Side-chain swaps in a nanobody against a bacterial polynucleotide kinase

The target is a bacterial polynucleotide kinase, or possibly one domain of it. The site is a largely helical surface with adjoining loops, rich in acidic residues.

Target sequence: MFRSLRQAFSGKKPDVRVPHAKGLPLTDREQFGEEAESAQWIGVDLDGTLAEAVPWQGFEHIGKPVPNMVKRLRIWLEMGYRVKIVTARAQNPEEAIPPIKAWLTKNDLPELEITNAKDMDMIELWDDRCVQVVPNTGNPVGPNPEPYRRT

The binder is a 122-residue nanobody that starts as: EVQLVESGGGLVQPGGSLTLSCAASGFTFWDRAMAWYRQAPGKKRELVAGIGRYGTTPYADSVKGRFTISRDNAKNSVYLQMNSLRAEDTAVYYCAAGKGRRIRYVSDYDYWGQGTLVTVSS

Computed backbone of the complex, before any changes:
């Protein structure tokens, strides 16, 4: 069982052609035609996922870019996927957003939407502090999870 | 003035090979997506291969494994190596330069070459 997330709560099923990680195959809808309208987006956490986790020292303090996650993000952006940074820092958007935008520019990334919330259009979340569950079961994907550990 | 000049088209037998070249001038080349499109008579223009600023190279399913796109930022040039050519590859091939880094859609491209004809026939 893998990371195919399906939202069932609204009476609408998610689009079954959900983009996935690096090297995503193009669907017929996405293949080289007119741009397909999609409100769907990929969520990416900042601290511990896109940037190395560091002790909190204020909104200006963001860790170094995580190379494999930046490479993945760059492929998604060039392929036209909509990506948002999903971060607890955005509880205070006026303080959080300018440093995050500066960090993106410093690391040769475009401006991205920044949020602390998901919505119905989020198709997957990349986050170092999550446990994937099998839909409608409450069971984690993989072996018995341990309590979250940060080292 | 922006210019994209394609070359390398011609007549080739099925199973043969061609290399298309596109020389770009008049804009900042290295930070834009570049692409090859093709159009056969009576058909819509379709993306054959793209190449991004970061090096992402999507291909049409019909050419994957046979065609290779590359770019040389020092020469402001993009190339398409076409191998194992088939009759359905017959088309006018166009070089395109993107508005930015996005590669996938025709609306991502704002500059177009005049095209070079590739004919694959016995």
């Amino acid at each position: 069982m893998f990371r195919s997330l399906r939202q069932a709560f609204s009476g609408k099923k998610p689009d079954v052609r959900v983009p996935h990680a690096k090297g995503l195959p193009l669907t017929d809808r996405e293949q080289f035609g007119e741009e397909a309208e999609s409100a769907q987006w990929i969520g990416v956490d900042l601290d511990g996922t896109l940037a190395e986790a560091v002790p909190w020292q204020g909104f200006e303090h963001i860790g170094k870019p995580v190379p494999n996650m930046v490479k993945r993000l760059r492929i998604w952006l060039e392929m036209g996927y909509r990506v948002k940074i999903v971060t607890a820092r955005a509880q205070n958007p006026e303080e959080a957003i300018p440093p995050i935008k500066a960090w993106l520019t410093k690391n040769d990334l475009p401006e991205l939407e920044i949020t602390n919330a998901k919505d119905m259009d989020m198709i997957e979340l990349w986050d170092d502090r999550c446990v994937q569950v099998v839909p409608n079961t409450g069971n984690p994907v993989g072996p018995n999870p341990e309590p979250y550990r940060r080292t | 003035e922006v210019q994209l000049v394609e070359s390398g088209g011609g007549l080739v037998q099925p199973g043969g090979s061609l290399t298309l070249s596109c020389a770009a001038s008049g804009f900042t080349f290295w930070d834009r997506a570049m692409a090859w499109y093709r159009q056969a008579p009576g058909k819509k223009r379709e993306l054959v291969a793209g190449i991004g600023r970061y090096g992402t190279t999507p291909y049409a399913d019909s050419v994957k494994g046979r065609f290779t796109i590359s770019r040389d930022n020092a020469k402001n040039s993009v190339y398409l190596q076409m191998n194992s050519l088939r009759a359905e590859d017959t088309a006018v091939y166009y070089c395109a330069a993107g508005k930015g880094r996005r590669i996938r859609y025709v609306s991502d491209y704002d500059y177009w070459g005049q095209g070079t004809l590739v004919t694959v026939s016995s």

Numbering runs sequentially along each chain and follows no antibody scheme, and residues belong to the nanobody unless marked as the target's. All structures and outcomes here come from computational prediction, with no assay behind them. Each mutant is made from the current lead, the best design so far, and compared with it.

The first mutant carries Tyr54Trp in the binding loop CDR2, and predicted affinity rises. Tyr54 lies against target Arg74 and Glu78 and hydrogen bonds to the backbone of target Asp108. Tryptophan keeps that packing and a backbone hydrogen bond to target Glu78, bonds to target Asp108, and extends its packing to target Leu77 and Asp108. The larger ring probably covers more surface, and this mutant becomes the current lead.

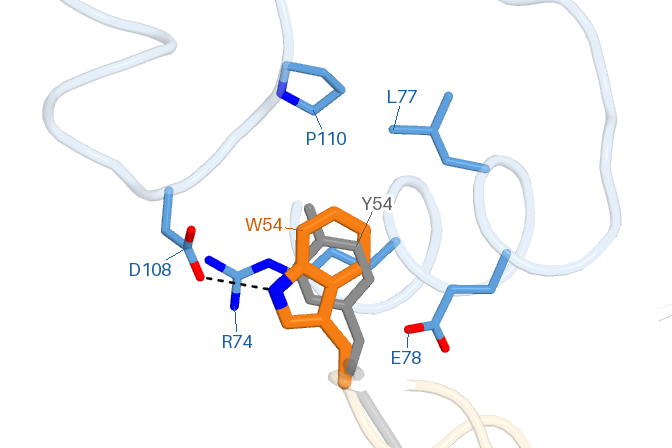
Tyr54Trp beside target Arg74, Leu77, Glu78 and Asp108, with the old side chain gray, the new one orange and target residues blue. These views use one predicted model apiece and draw its polar contacts as dashes; a bond that most other predictions lack is treated as absent in the text.

Ser107Glu, in CDR3, is a predicted loss. Serine rests against target Glu34, whereas glutamate only grazes target Gly33 in a shifted pose. A longer, negative side chain may fit poorly against this acidic loop.

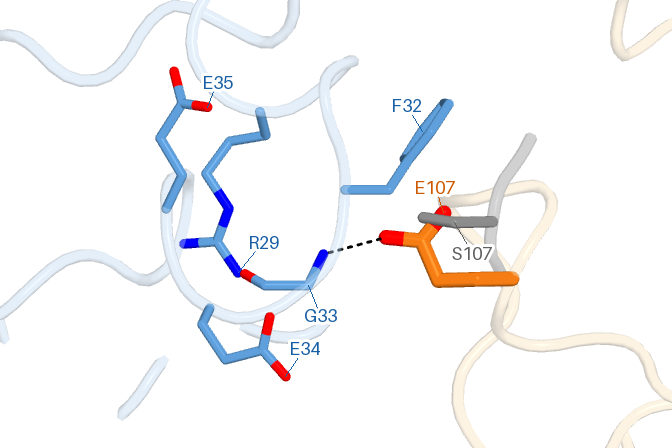
Ser107Glu with target Gly33, Glu34 and Glu35.

With Thr56His in CDR2, predicted affinity falls sharply. Thr56 hydrogen bonds to target Glu78 through both backbone and side chain, and packs against target Glu78 and Met79. With histidine, the model cannot place the nanobody reliably, perhaps because the ring is too bulky for this close fit.

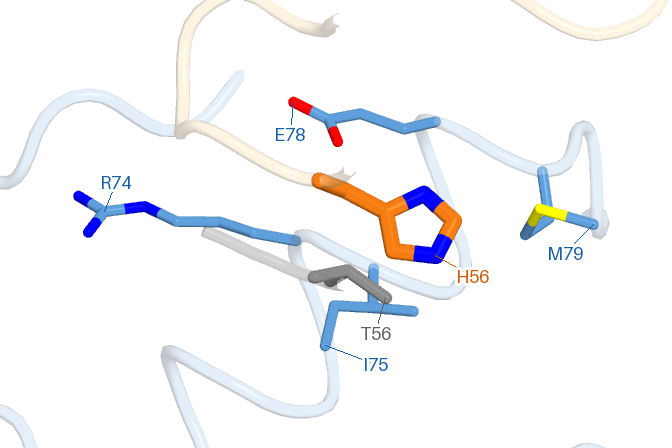
Thr56His with target Arg74, Ile75, Glu78 and Met79.

The CDR3 mutant combining Lys99Asp, Arg102Ser and Ile103Arg is far less likely to bind, by the model. In the lead, Lys99 has no stable contact, Arg102 lies against target Gly80, and Ile103 pairs its backbone with that of target Glu78 while touching target Met79. No dependable complex remains. Putting a charge at 103 is a plausible cause, but the three effects cannot be separated.

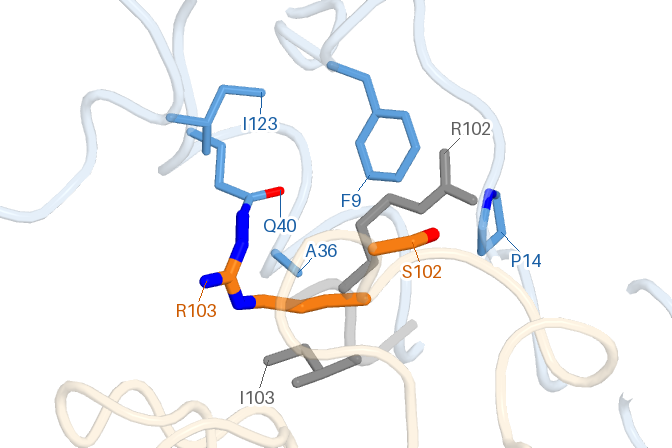
Arg102Ser and Ile103Arg with target Phe9, Pro14, Ala36, Gln40 and Ile123.

Together, Gly52Lys, Trp54Asn and Tyr105His give a large predicted loss. Gly52 sits just within reach of target Glu78, Trp54 covers its broad patch, and Tyr105 meets target Glu35. The mutant's placement is uncertain, and either added bulk at 52 or the removal of two large rings could be responsible.

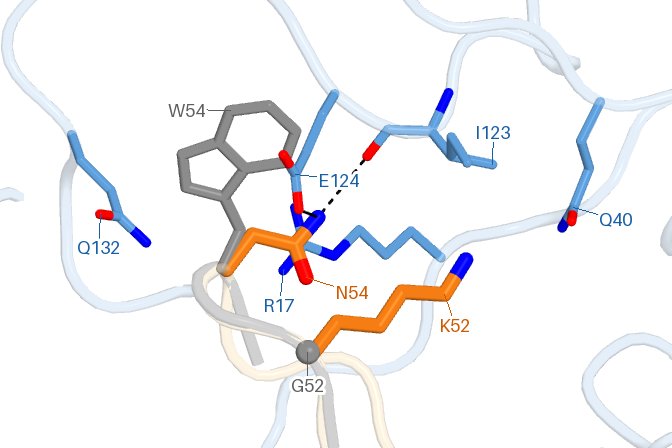
Trp54Asn and Gly52Lys with target Arg17, Gln40, Ile123, Glu124 and Gln132.

Pro58Tyr, in CDR2, increases predicted affinity and is carried forward. Both side chains contact target Met79, so the local contact explains little. The pose shifts, however, bringing Thr56 against target Ile75 and giving Arg104 a hydrogen bond to the backbone of target Met79. The benefit may come from better seating of both loops.

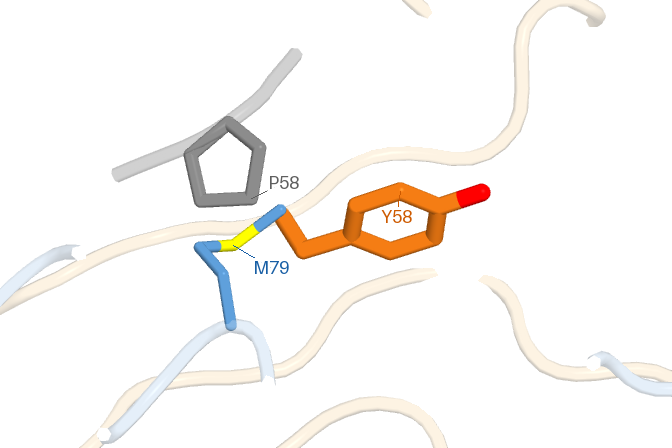
Pro58Tyr beside target Met79.

Tyr105Ala is predicted to be severely damaging. In the current lead this CDR3 ring rests on target Gly80, while alanine merely brushes target Glu30. Arg104 also loses its bond to the backbone of target Met79, suggesting that the ring helps hold its neighbor in place.

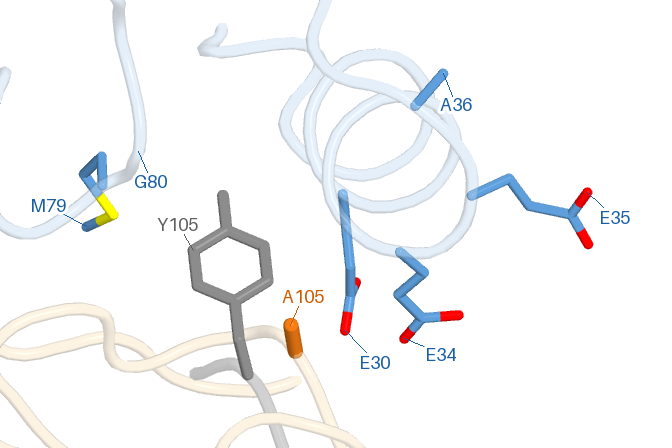
Tyr105Ala with target Glu30, Met79 and Gly80.

When Tyr58Pro, Ile103Asp and Val106Lys are combined, predicted affinity decreases steeply. Tyr58 and Ile103 both contact target Met79 in the lead, and Val106 skims target Glu34, but the mutant has no reliable pose. It reverses a favorable swap and puts an acid where isoleucine meets target Glu78, and either change may contribute.

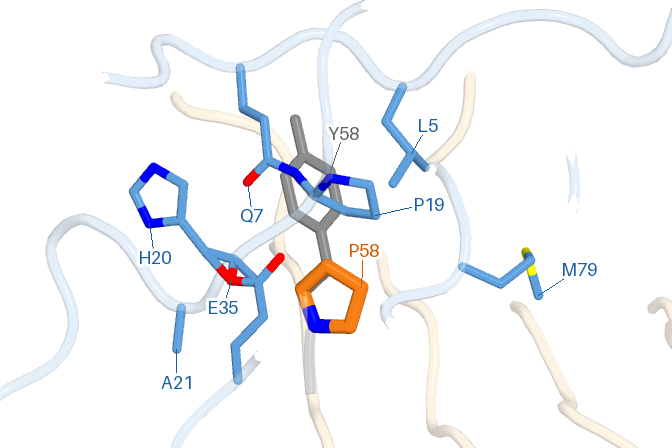
Tyr58Pro with target residues including Pro19, His20, Glu35 and Met79.

Trp54Ser makes the nanobody much less likely to bind, by the model. Tryptophan spans target Arg74, Leu77, Glu78 and Asp108, and with serine no convincing complex forms. This single swap supports the inference that position 54 needs a broad ring, which a small polar group cannot replace.

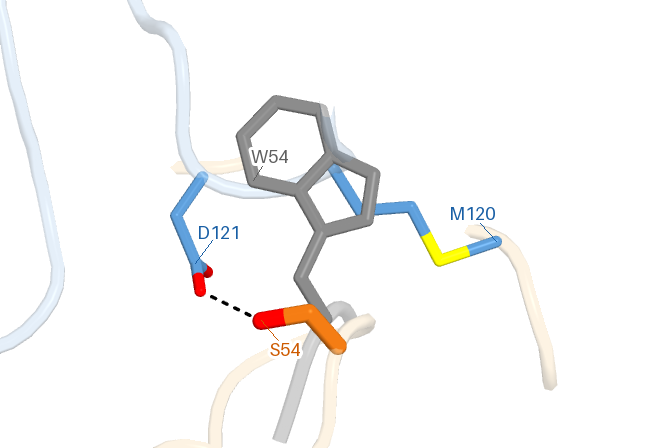
Trp54Ser with target Met120 and Asp121.

Val106Glu, in CDR3, is predicted to be tolerated, with no clear gain, so the lead stands. Valine hardly reaches target Glu34, and glutamate brings a like charge near it. Meanwhile Arg104 gains a salt bridge to target Glu30, Tyr105 meets target Arg29, and Arg102 approaches that same positive residue. The favorable and unfavorable changes may roughly cancel.

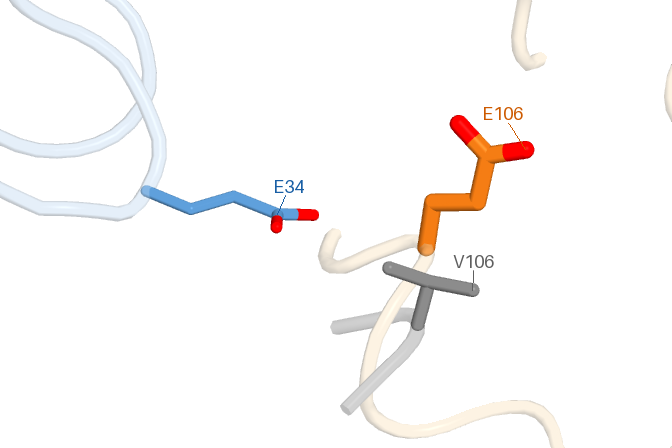
Val106Glu beside target Glu34.

The combination of Tyr58Leu, Gly98Ser and Val106Glu leaves predicted affinity about level and is not kept. Leucine retains tyrosine's contact with target Met79 and adds target Phe32. Position 98 has no lasting contact either way, Glu106 again lies near target Glu34, and Arg104 reaches target Leu26. In this company, a nonaromatic hydrophobic residue seems adequate at 58.

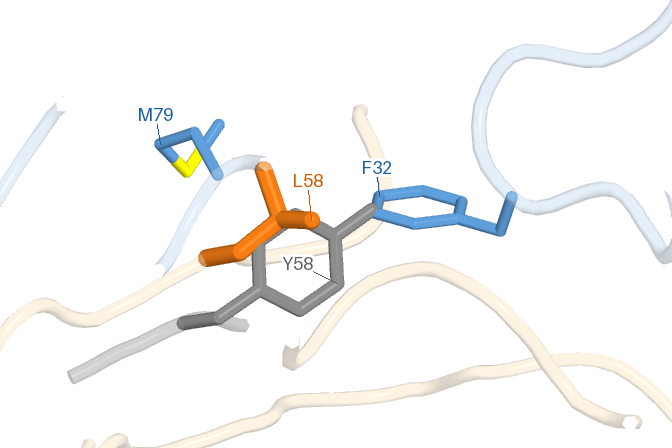
Tyr58Leu with target Phe32 and Met79.

Arg102Thr is predicted to be neutral, and the lead keeps its arginine. Packing against target Gly80 gives way to glancing contacts with target Leu77, Glu78 and Gly80. The long, positive side chain therefore appears to contribute little here.

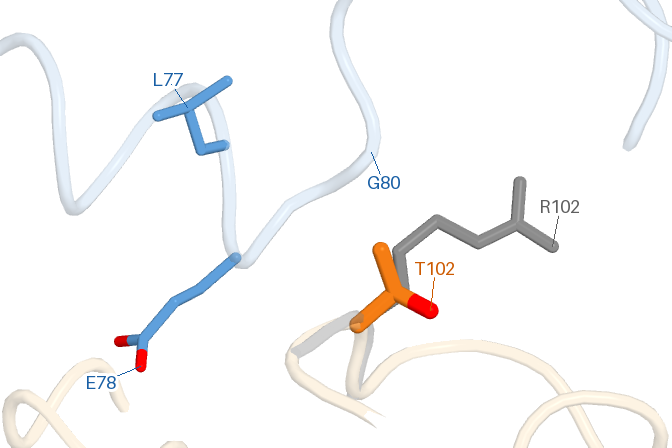
Arg102Thr with target Leu77, Glu78 and Gly80.

With Ile103Leu, predicted affinity falls. Leucine preserves the backbone hydrogen bond and packing with target Glu78 but loses isoleucine's contact with target Met79. Because the two side chains are equal in size and similarly hydrophobic, the position of the branch probably matters.

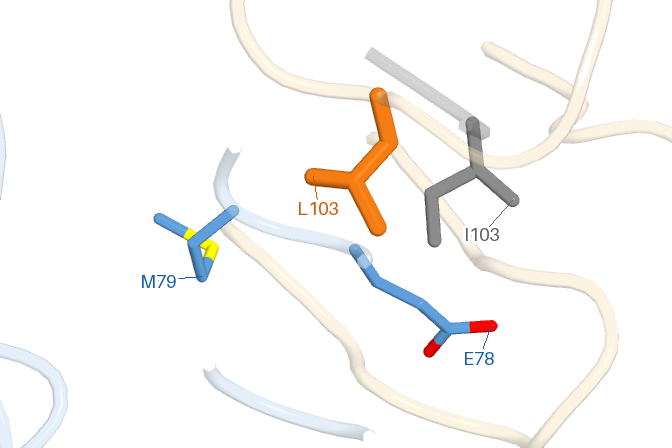
Ile103Leu with target Glu78 and Met79.

A mutant bearing Gly52Asn, Arg53Lys and Arg104Asn shows a large predicted loss. In the lead, Gly52 grazes target Glu78, Arg53 forms a salt bridge with target Asp108, and Arg104 both packs against and hydrogen bonds to target Met79. The mutant cannot be positioned with confidence. Crowding at 52 or shortening at 104 could explain this, though neither is tested alone.

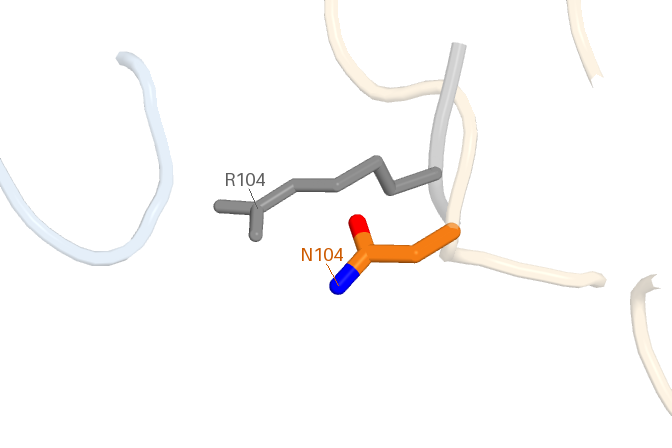
Arg104Asn, with no target residue near enough to be drawn.

Arg53Lys, Arg101Phe and Val106Glu together are predicted to be advantageous, and all three are kept. Lys53 preserves arginine's salt bridge to target Asp108 and backbone bond to target Glu78. Phe101, in CDR3, keeps the contacts with target Leu77 and Pro110 and adds target Glu78. Glu106, like valine, only skims target Glu34, while Arg104 gains a salt bridge to target Glu30. A phenyl ring plausibly suits the nonpolar leucine and proline, but the gain belongs to the set.

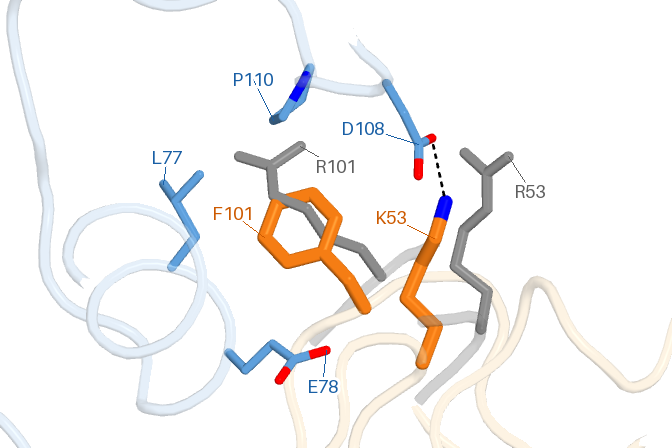
Arg101Phe and Arg53Lys with target Leu77, Glu78, Asp108 and Pro110.

This mutant is the best design overall, with predicted affinity far above that of the start. It carries Arg53Lys, Tyr54Trp, Pro58Tyr, Arg101Phe and Val106Glu.

Final sequence: EVQLVESGGGLVQPGGSLTLSCAASGFTFWDRAMAWYRQAPGKKRELVAGIGKWGTTYYADSVKGRFTISRDNAKNSVYLQMNSLRAEDTAVYYCAAGKGFRIRYESDYDYWGQGTLVTVSS

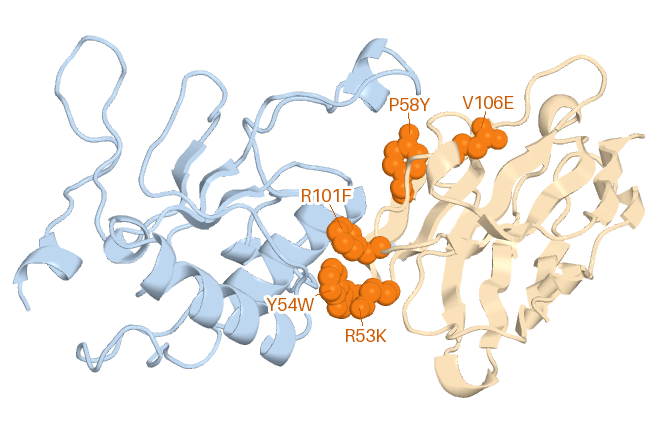
The final complex, with the target pale blue, the nanobody pale orange and side chains that differ from the start as orange spheres.

The predictions favor a binder that grips target Glu78 and Met79 with both CDR2 and CDR3, using backbone hydrogen bonds from positions 53, 54, 56 and 103 to that glutamate. In CDR2 they favor a positive residue at 53 facing target Asp108, tryptophan at 54, a compact threonine at 56, and tyrosine or perhaps leucine at 58. In CDR3 they favor isoleucine at 103 and tyrosine at 105. Phenylalanine at 101 and arginine at 104 also fit well, although they are varied only in combinations, and positions 102 and 106 allow some freedom.

The model disfavors small side chains at 54 or 105, histidine at 56, glutamate at 107 and even leucine at 103. Enlarging Gly52 or putting a charge at 103 also looks risky, on the weaker evidence of combined swaps.